The target is an NAD(P)-dependent oxidoreductase of the short-chain dehydrogenase/reductase (SDR) family from Actinomycetes, possibly just one domain of it. The site is an exposed strand with its flanking helices and a loop.

Target sequence: MRLAGRSVLVTGATGGIGGAITHDLARRGCAVIVTGRRQTHVTRLVTELGPPARGLVADLTKPEEIRDLLASADPVDVLVANAGS

Starting nanobody (VHH), numbered sequentially along the chain: EVQLLESGGGLVQPGGSLRLSCAASGRTFSALTMGWFRQAPGKGREFVATISWDGDNTYYGDSVKGRFTISRDNSKNTAYLQMNSLRAEDTAVYYCAANRSVDPRDLTERRAAYWGQGTQVTVSS

This is the structural model for those sequences.
């Protein structure tokens, strides 16, 4: 049981590739945590994925927001860094 | 960096009211889910209330439902807790908390990214 039941944080989740990754992980039984810069986009994706998905809002170009994002994410087993940086 | 500062605590008689404020510094206040927790002497920290970033969704602990109201004013970077019909068991240090989740139910003690220093509320006759 490598991925099923794991908490997986996906950066850049609201983009095309990020969306596909999050849906695939959810289909595999992961608790997906999606991230993005805009509250409304993150909320919509979380609604599409359904429980137990969660959504966090951060600007990943700001290091302090990355730190605070990780505090809000707890727990995180796996990170998928999909954002273009 | 986000810093939270509570105010408005004090001594009040049973049945009375008190309004707590949580002023936040930082440019991302409107991105934060905000909430209140409290800790009575000898007890763990108890969930009191949370509010979504836009103010549209609120949740309350069972012990305060119907008596406490959480609100926010994003133009003032401030969240509020209106406490009515106060009882002796509401005596506690009240802490403001926040995180970056879009769902206020996700603001748990474990997942709070920011905490205030606390303000004392004492309900005594």
């Amino acid at each position: 049981m490598r991925l099923a039941g794991r908490s997986v944080l996906v950066t850049g989740a609201t983009g095309g590739i990020g969306g596909a990754i999050t849906h695939d992980l959810a289909r595999r039984g992961c608790a997906v945590i999606v991230t993005g810069r805009r509250q409304t986009h993150v909320t919509r994706l979380v609604t599409e994925l359904g429980p137990p998905a969660r959504g966090l809002v951060a600007d990943l170009t700001k290091p302090e927001e990355i730190r605070d994002l990780l505090a809000s994410a707890d727990p995180v087993d796996v990170l998928v860094a999909n954002a273009g940086s | 960096e986000v810093q939270l500062l509570e105010s408005g605590g004090g001594l009040v008689q049973p049945g009375g009211s008190l309004r707590l404020s949580c002023a936040a510094s930082g440019r991302t206040f409107s991105a934060l889910t905000m909430g209140w927790f409290r800790q009575a002497p000898g007890k763990g920290r108890e969930f009191v209330a949370t509010i979504s970033w836009d103010g549209d969704n609120t949740y309350y602990g069972d012990s305060v439902k119907g008596r406490f109201t959480i609100s926010r004013d994003n133009s003032k970077n401030t969240a509020y807790l209106q406490m009515n019909s106060l009882r002796a068991e509401d005596t506690a240090v009240y802490y403001c908390a926040a995180n970056r989740s879009v769902d206020p139910r996700d603001l748990t003690e474990r997942r709070a990214a920011y905490w205030g220093q606390g303000t004392q509320v004492t309900v005594s006759s």

The strand runs from target Arg54 to Ala58. One helix supplies Gln39, Val42, Thr43 and Val46, while another supplies the acidic Glu65 and Asp68 and leads into the loop at Asp74. Structures and outcomes alike are computed, not measured. Every mutation is in the binder, and each variant is built on and compared with the reference, the best design so far.

The first variant changes threonine 28 to lysine in CDR1 and serine 101 to asparagine in CDR3. Thr28 grazes target Glu65, and Ser101 hydrogen-bonds to the backbone of target Gly55. The pair is predicted to weaken binding greatly and is dropped. The model cannot place this binder reliably, so neither the cause nor the responsible mutation can be identified.

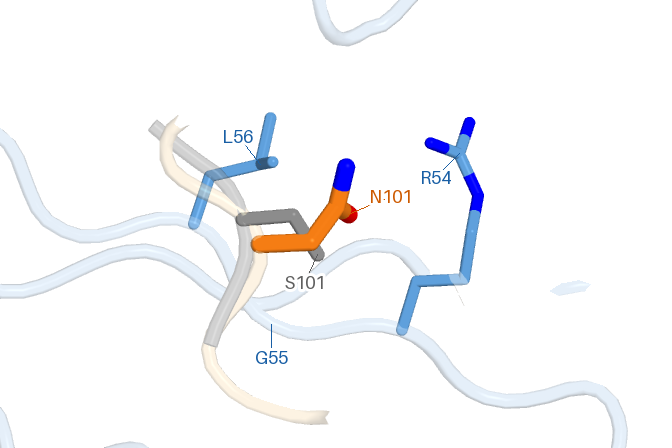
Serine 101 to asparagine near target Arg54, Gly55 and Leu56, with the old side chain gray, the new one orange and target residues blue. In every panel, a dashed line is a polar contact in that particular model; a bond that most other predictions lack is treated as absent in the text.

Alanine 31 to threonine in CDR1 comes with valine 102 to isoleucine in CDR3. Ala31 brushes target Gln39 and Val57, while Val102 rests against target Val42 and Gly55 and shares a backbone hydrogen bond with Gly55. This variant is expected to bind more strongly and becomes the reference. Thr31 makes little contact, but Ile102 keeps the backbone bond and also reaches target Thr43 and Val46. Fuller nonpolar packing may outweigh the polar contacts lost at binder Ser30, Ser101 and Asp106, though neither mutation is tested alone.

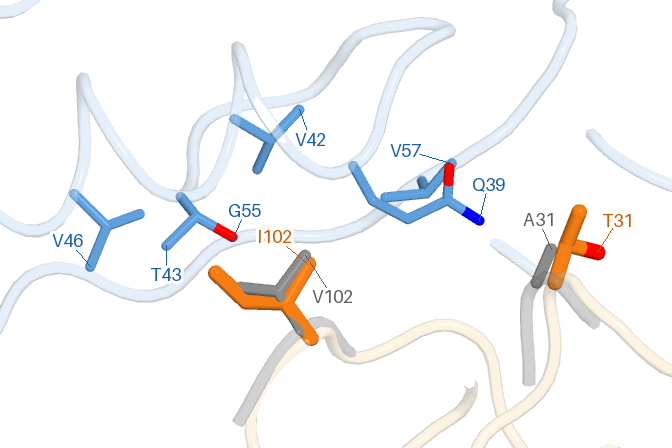
Valine 102 to isoleucine and alanine 31 to threonine, with target Gln39, Val42, Thr43, Val46, Gly55 and Val57.

Arginine 100 to tyrosine replaces a CDR3 residue that forms salt bridges with target Glu65 and Asp68, lies against Val57 and Ala58, and hydrogen-bonds through its backbone to Val57 and Ser72. The prediction is a loss in affinity, so arginine stays. Tyrosine keeps those backbone bonds and touches target Leu69, but a neutral ring cannot pair with the acids, which probably explains the loss.

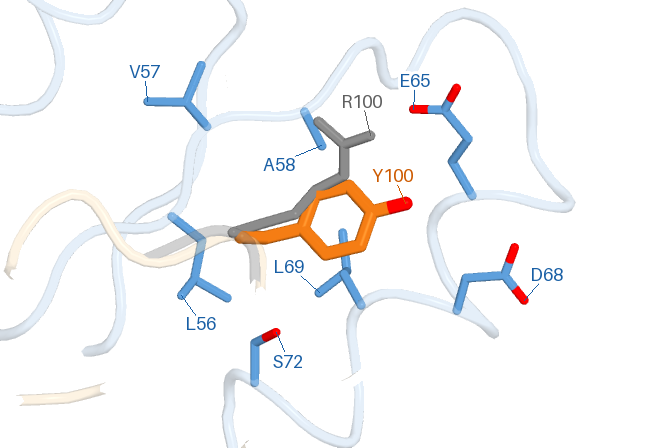
Arginine 100 to tyrosine, with target Leu56, Val57, Ala58, Glu65, Asp68, Leu69 and Ser72.

Tyrosine 114 to histidine alters a CDR3 residue that lies against target Asp68 and hydrogen-bonds to it. In the model this leaves the binder better able to bind, and His114 is carried forward. Histidine makes the same contacts, so they do not explain the gain. A smaller, more polar ring may suit the acidic surface.

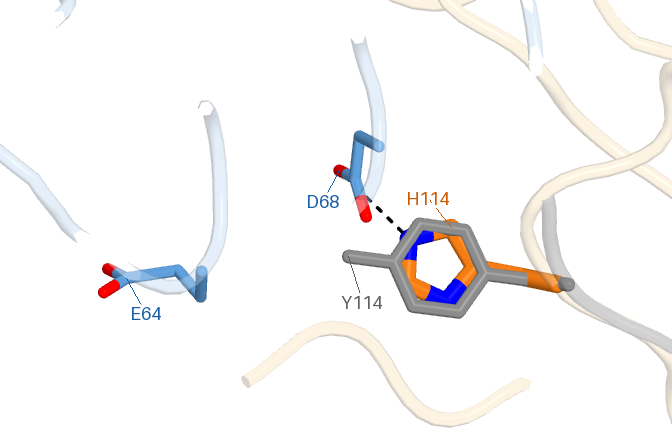
Tyrosine 114 to histidine beside target Glu64 and Asp68.

Tryptophan 53 to methionine changes a CDR2 residue resting on target Gln39. The computed interface is better than that of the reference, and Met53 is kept. Methionine touches both Gln39 and Val57, and binder Thr31 now settles against Val57 too. A slim, flexible chain plausibly lets both residues approach the strand more closely than the rigid indole does.

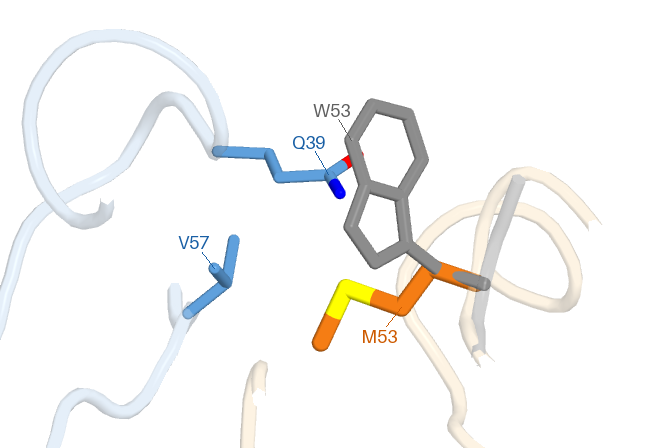
Tryptophan 53 to methionine beside target Gln39 and Val57.

Isoleucine 102 to valine and histidine 114 to tyrosine restore two starting residues. Ile102 contacts target Val42, Thr43, Val46 and Gly55, and His114 bonds to target Asp68. Together the mutations are predicted to weaken binding, and neither is kept. Valine no longer reaches Thr43 or Val46, while tyrosine retains the Asp68 contacts. The lost packing may contribute, but the earlier comparison at position 114 suggests that tyrosine carries a cost too.

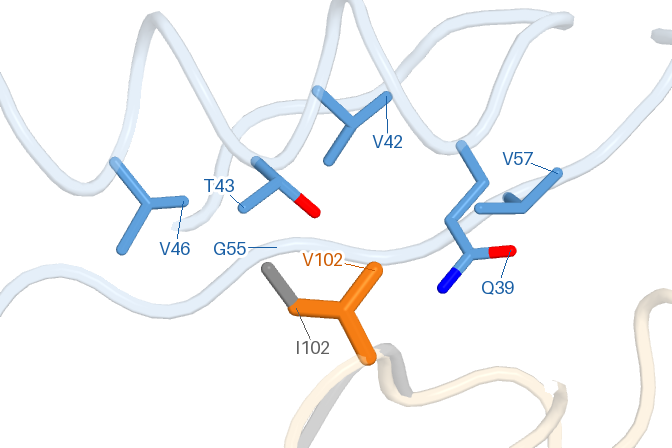
Isoleucine 102 to valine, with target Gln39, Val42, Thr43, Val46, Gly55 and Val57.

Aspartate 106 to glutamate lengthens a CDR3 side chain that, in the current reference, lies against target Arg54 and forms a salt bridge with it. Binding is expected to be on par with the reference, which is retained. Glutamate makes the same contacts, presumably because the flexible arginine accommodates either length.

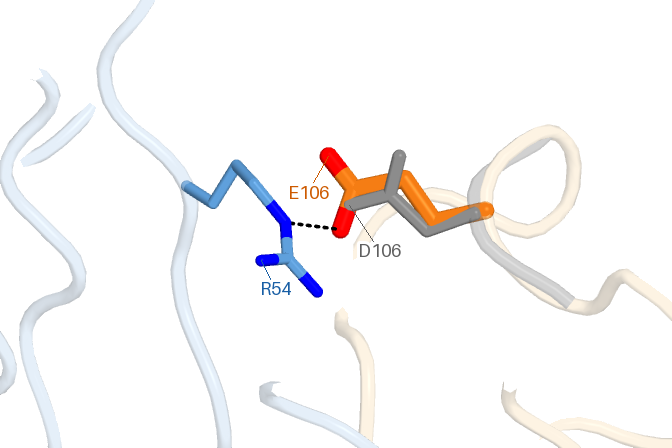
Aspartate 106 to glutamate beside target Arg54.

Arginine 110 to serine shortens a CDR3 residue that covers target Asp74 and Pro75 and pairs with the charge of Asp74. The model suggests no real difference in affinity, and Arg110 stays. Serine only skims target Ala71 and Asp74. The lost salt bridge may be worth little because water competes well for exposed charges.

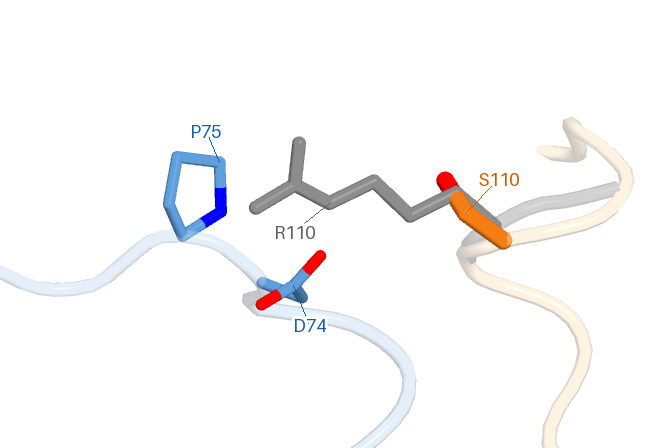
Arginine 110 to serine beside target Asp74 and Pro75.

Serine 101 to glycine removes a side chain at a position now only lightly touching target Gly55, Leu56 and Ser72. The binder is predicted to be about as able to bind as before, and the reference stands. Glycine keeps those light contacts, although binder Asp106 loses its salt bridge to target Arg54. Neither that bridge nor the serine hydroxyl seems essential.

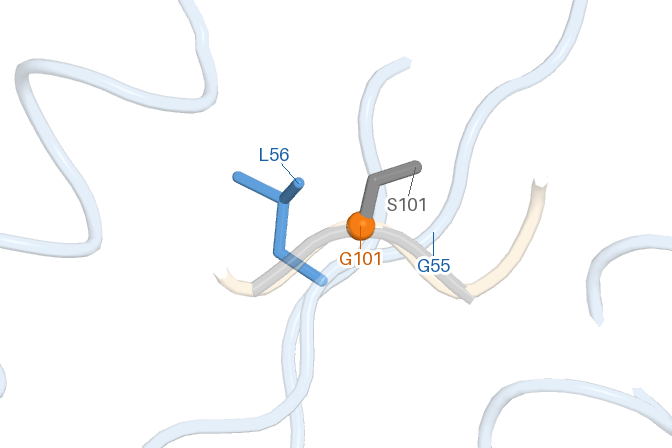
Serine 101 to glycine beside target Gly55 and Leu56.

Histidine 114 to lysine puts a positive charge in place of the ring bonded to target Asp68. The computed interface is about equal to that of the reference, so His114 remains. Lysine forms salt bridges with target Glu64 and Asp68, but binder Glu1 ends up near the like-charged Glu64. That repulsion and the lost ring packing may offset the new attraction.

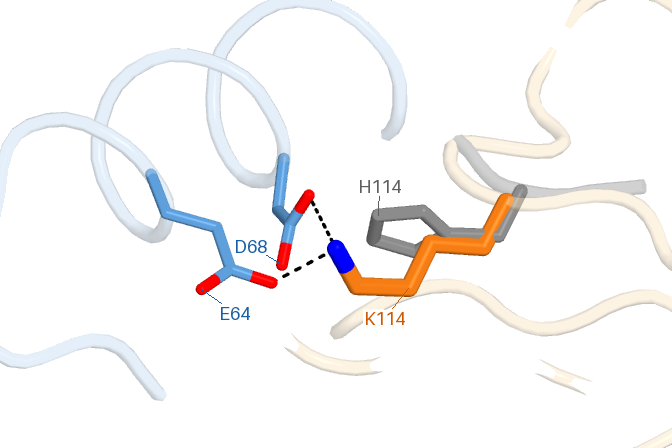
Histidine 114 to lysine beside target Glu64 and Asp68.

Threonine 28 to aspartate is combined with arginine 100 to tyrosine. Thr28 has only marginal contact with target Glu65, whereas Arg100 pairs with both Glu65 and Asp68. The combination is predicted to weaken binding and is discarded. Asp28 finds no lasting partner, Tyr100 hydrogen-bonds to Asp68, and binder Arg27 takes up a salt bridge with Glu65. These contacts apparently do not replace those of Arg100, though the share due to Asp28 is unknown.

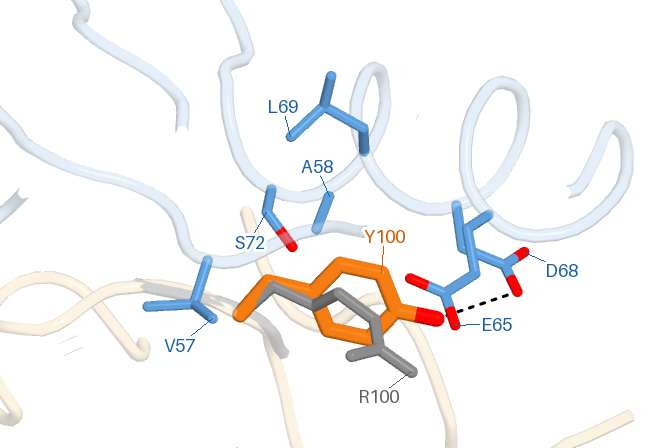
Arginine 100 to tyrosine, with target Val57, Ala58, Glu65, Asp68, Leu69 and Ser72.

Aspartate 54 to lysine in CDR2 accompanies arginine 100 to tryptophan. Binder Asp54 just reaches target Gln39, and Arg100 bridges the two helix acids. Weaker binding is expected, and the reference is unchanged. Lys54 remains peripheral, while Trp100 lies against the acids and target Leu69 without charge pairing. Binder His114 also loses its hydrogen bond to Asp68, and binder Glu1 its salt bridge to target Arg67. Losing the arginine is a plausible cause, but the mutations are not separated.

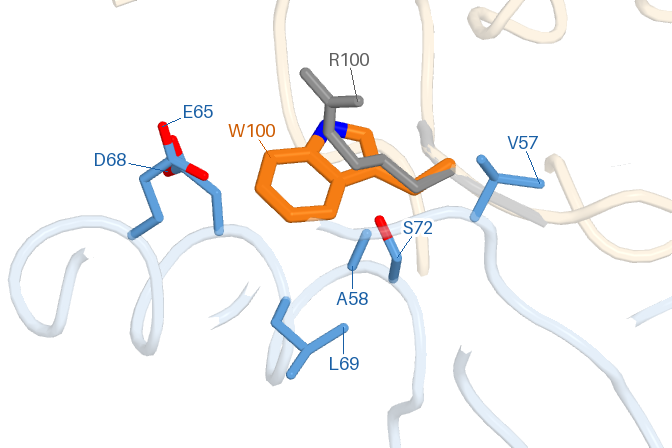
Arginine 100 to tryptophan, with target Val57, Ala58, Glu65, Asp68, Leu69 and Ser72.

Aspartate 106 to glutamine neutralizes the partner of target Arg54. Predicted affinity shows no real change, and Asp106 stays. Glutamine still lies against Arg54 without a salt bridge. Taken with the glutamate variant, this suggests that neither charge nor exact length matters much here.

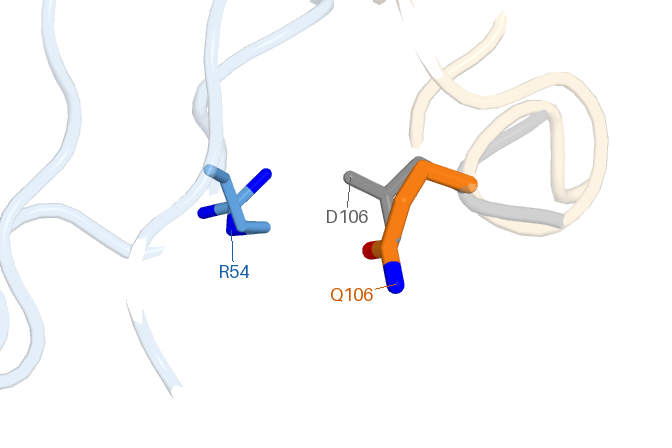
Aspartate 106 to glutamine beside target Arg54.

Alanine 112 to glutamate enlarges a CDR3 residue in slight contact with target Ala71. The model leaves this binder far less able to bind, so alanine is retained. Glutamate presses against Ala71 and brings its negative charge close to target Asp74. Repulsion is the likely reason, perhaps compounded by the added bulk.

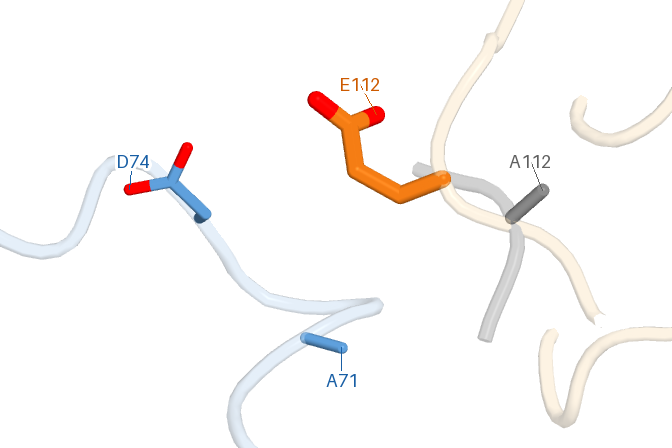
Alanine 112 to glutamate beside target Ala71 and Asp74.

Alanine 113 to leucine adds bulk where CDR3 sits against target Asp68. The computed interface is worse than that of the reference, and Ala113 stays. Leucine gains contact with target Ala71, but binder Asn99 loses its packing against Ser72, and Arg100 loses both its Ala58 contact and its backbone bond to Ser72. The larger side chain seems to wedge the loop away from the target.

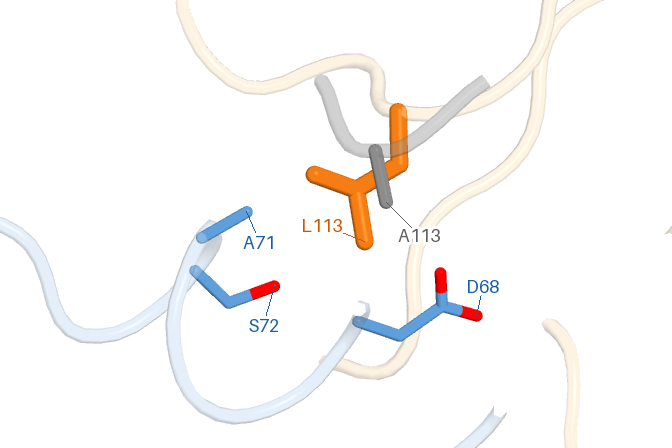
Alanine 113 to leucine beside target Asp68, Ala71 and Ser72.

Arginine 100 to tyrosine is tested alone again, now with Met53 and His114 present, replacing the partner of target Glu65 and Asp68. It is predicted to weaken binding and is not adopted. Tyrosine keeps the backbone bonds but packs only against Asp68, and binder Glu1 loses its bridge to target Arg67. The missing charge at position 100 again seems the main cost.

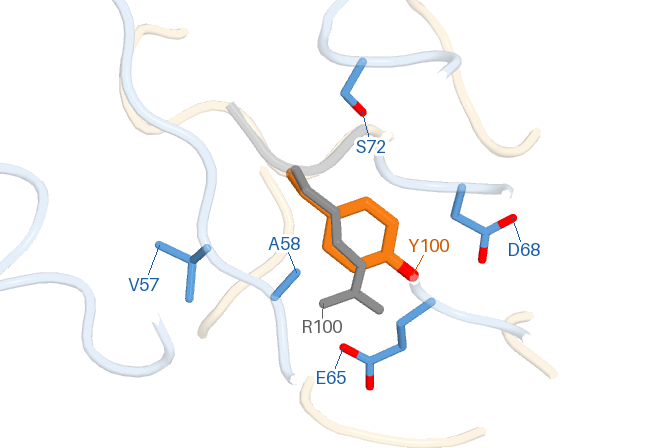
Arginine 100 to tyrosine, with target Val57, Ala58, Glu65, Asp68 and Ser72.

Arginine 100 to phenylalanine places a wholly nonpolar ring where the arginine spans target Val57, Ala58 and the two acids. This variant is expected to bind more weakly, so Arg100 remains. Phenylalanine preserves the packing and backbone bonds and adds target Leu69, while binder Arg27 pairs with Glu65. Even extensive packing appears unable to replace the salt bridges from position 100.

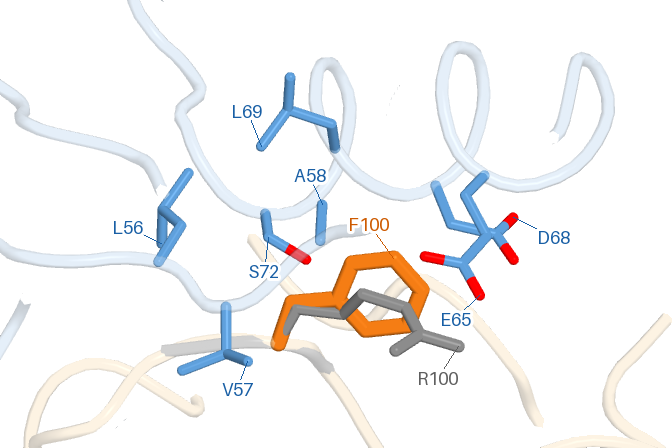
Arginine 100 to phenylalanine, with target Leu56, Val57, Ala58, Glu65, Asp68, Leu69 and Ser72.

The best design overall carries alanine 31 to threonine, tryptophan 53 to methionine, valine 102 to isoleucine and tyrosine 114 to histidine. It is predicted to bind far better than the starting nanobody, with a confidently modelled interface.

Final sequence: EVQLLESGGGLVQPGGSLRLSCAASGRTFSTLTMGWFRQAPGKGREFVATISMDGDNTYYGDSVKGRFTISRDNSKNTAYLQMNSLRAEDTAVYYCAANRSIDPRDLTERRAAHWGQGTQVTVSS

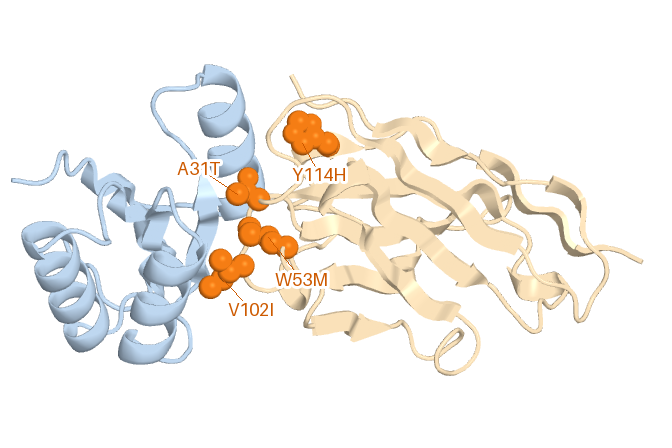
The whole final complex, with the target pale blue, the binder pale orange and the side chains that differ from the start as orange spheres.

Against this target, the predictions favor a CDR3 whose backbone bonds to the strand at Gly55 and Val57, with arginine at binder position 100 pairing with target Glu65 and Asp68. They favor methionine over tryptophan at 53, against target Gln39 and Val57. They also favor isoleucine at 102, against the Val42, Thr43 and Val46 helix, together with threonine at 31, although the two are supported only as a pair. At 114, histidine suits target Asp68 better than tyrosine, and lysine does about as well as histidine.

Binder positions 106 and 110 tolerate losing their charge, and 101 accepts glycine. The predictions argue against aromatic rings at 100, glutamate at 112 near target Asp74, a bulky residue in place of Ala113, and the combination of Lys28 with Asn101.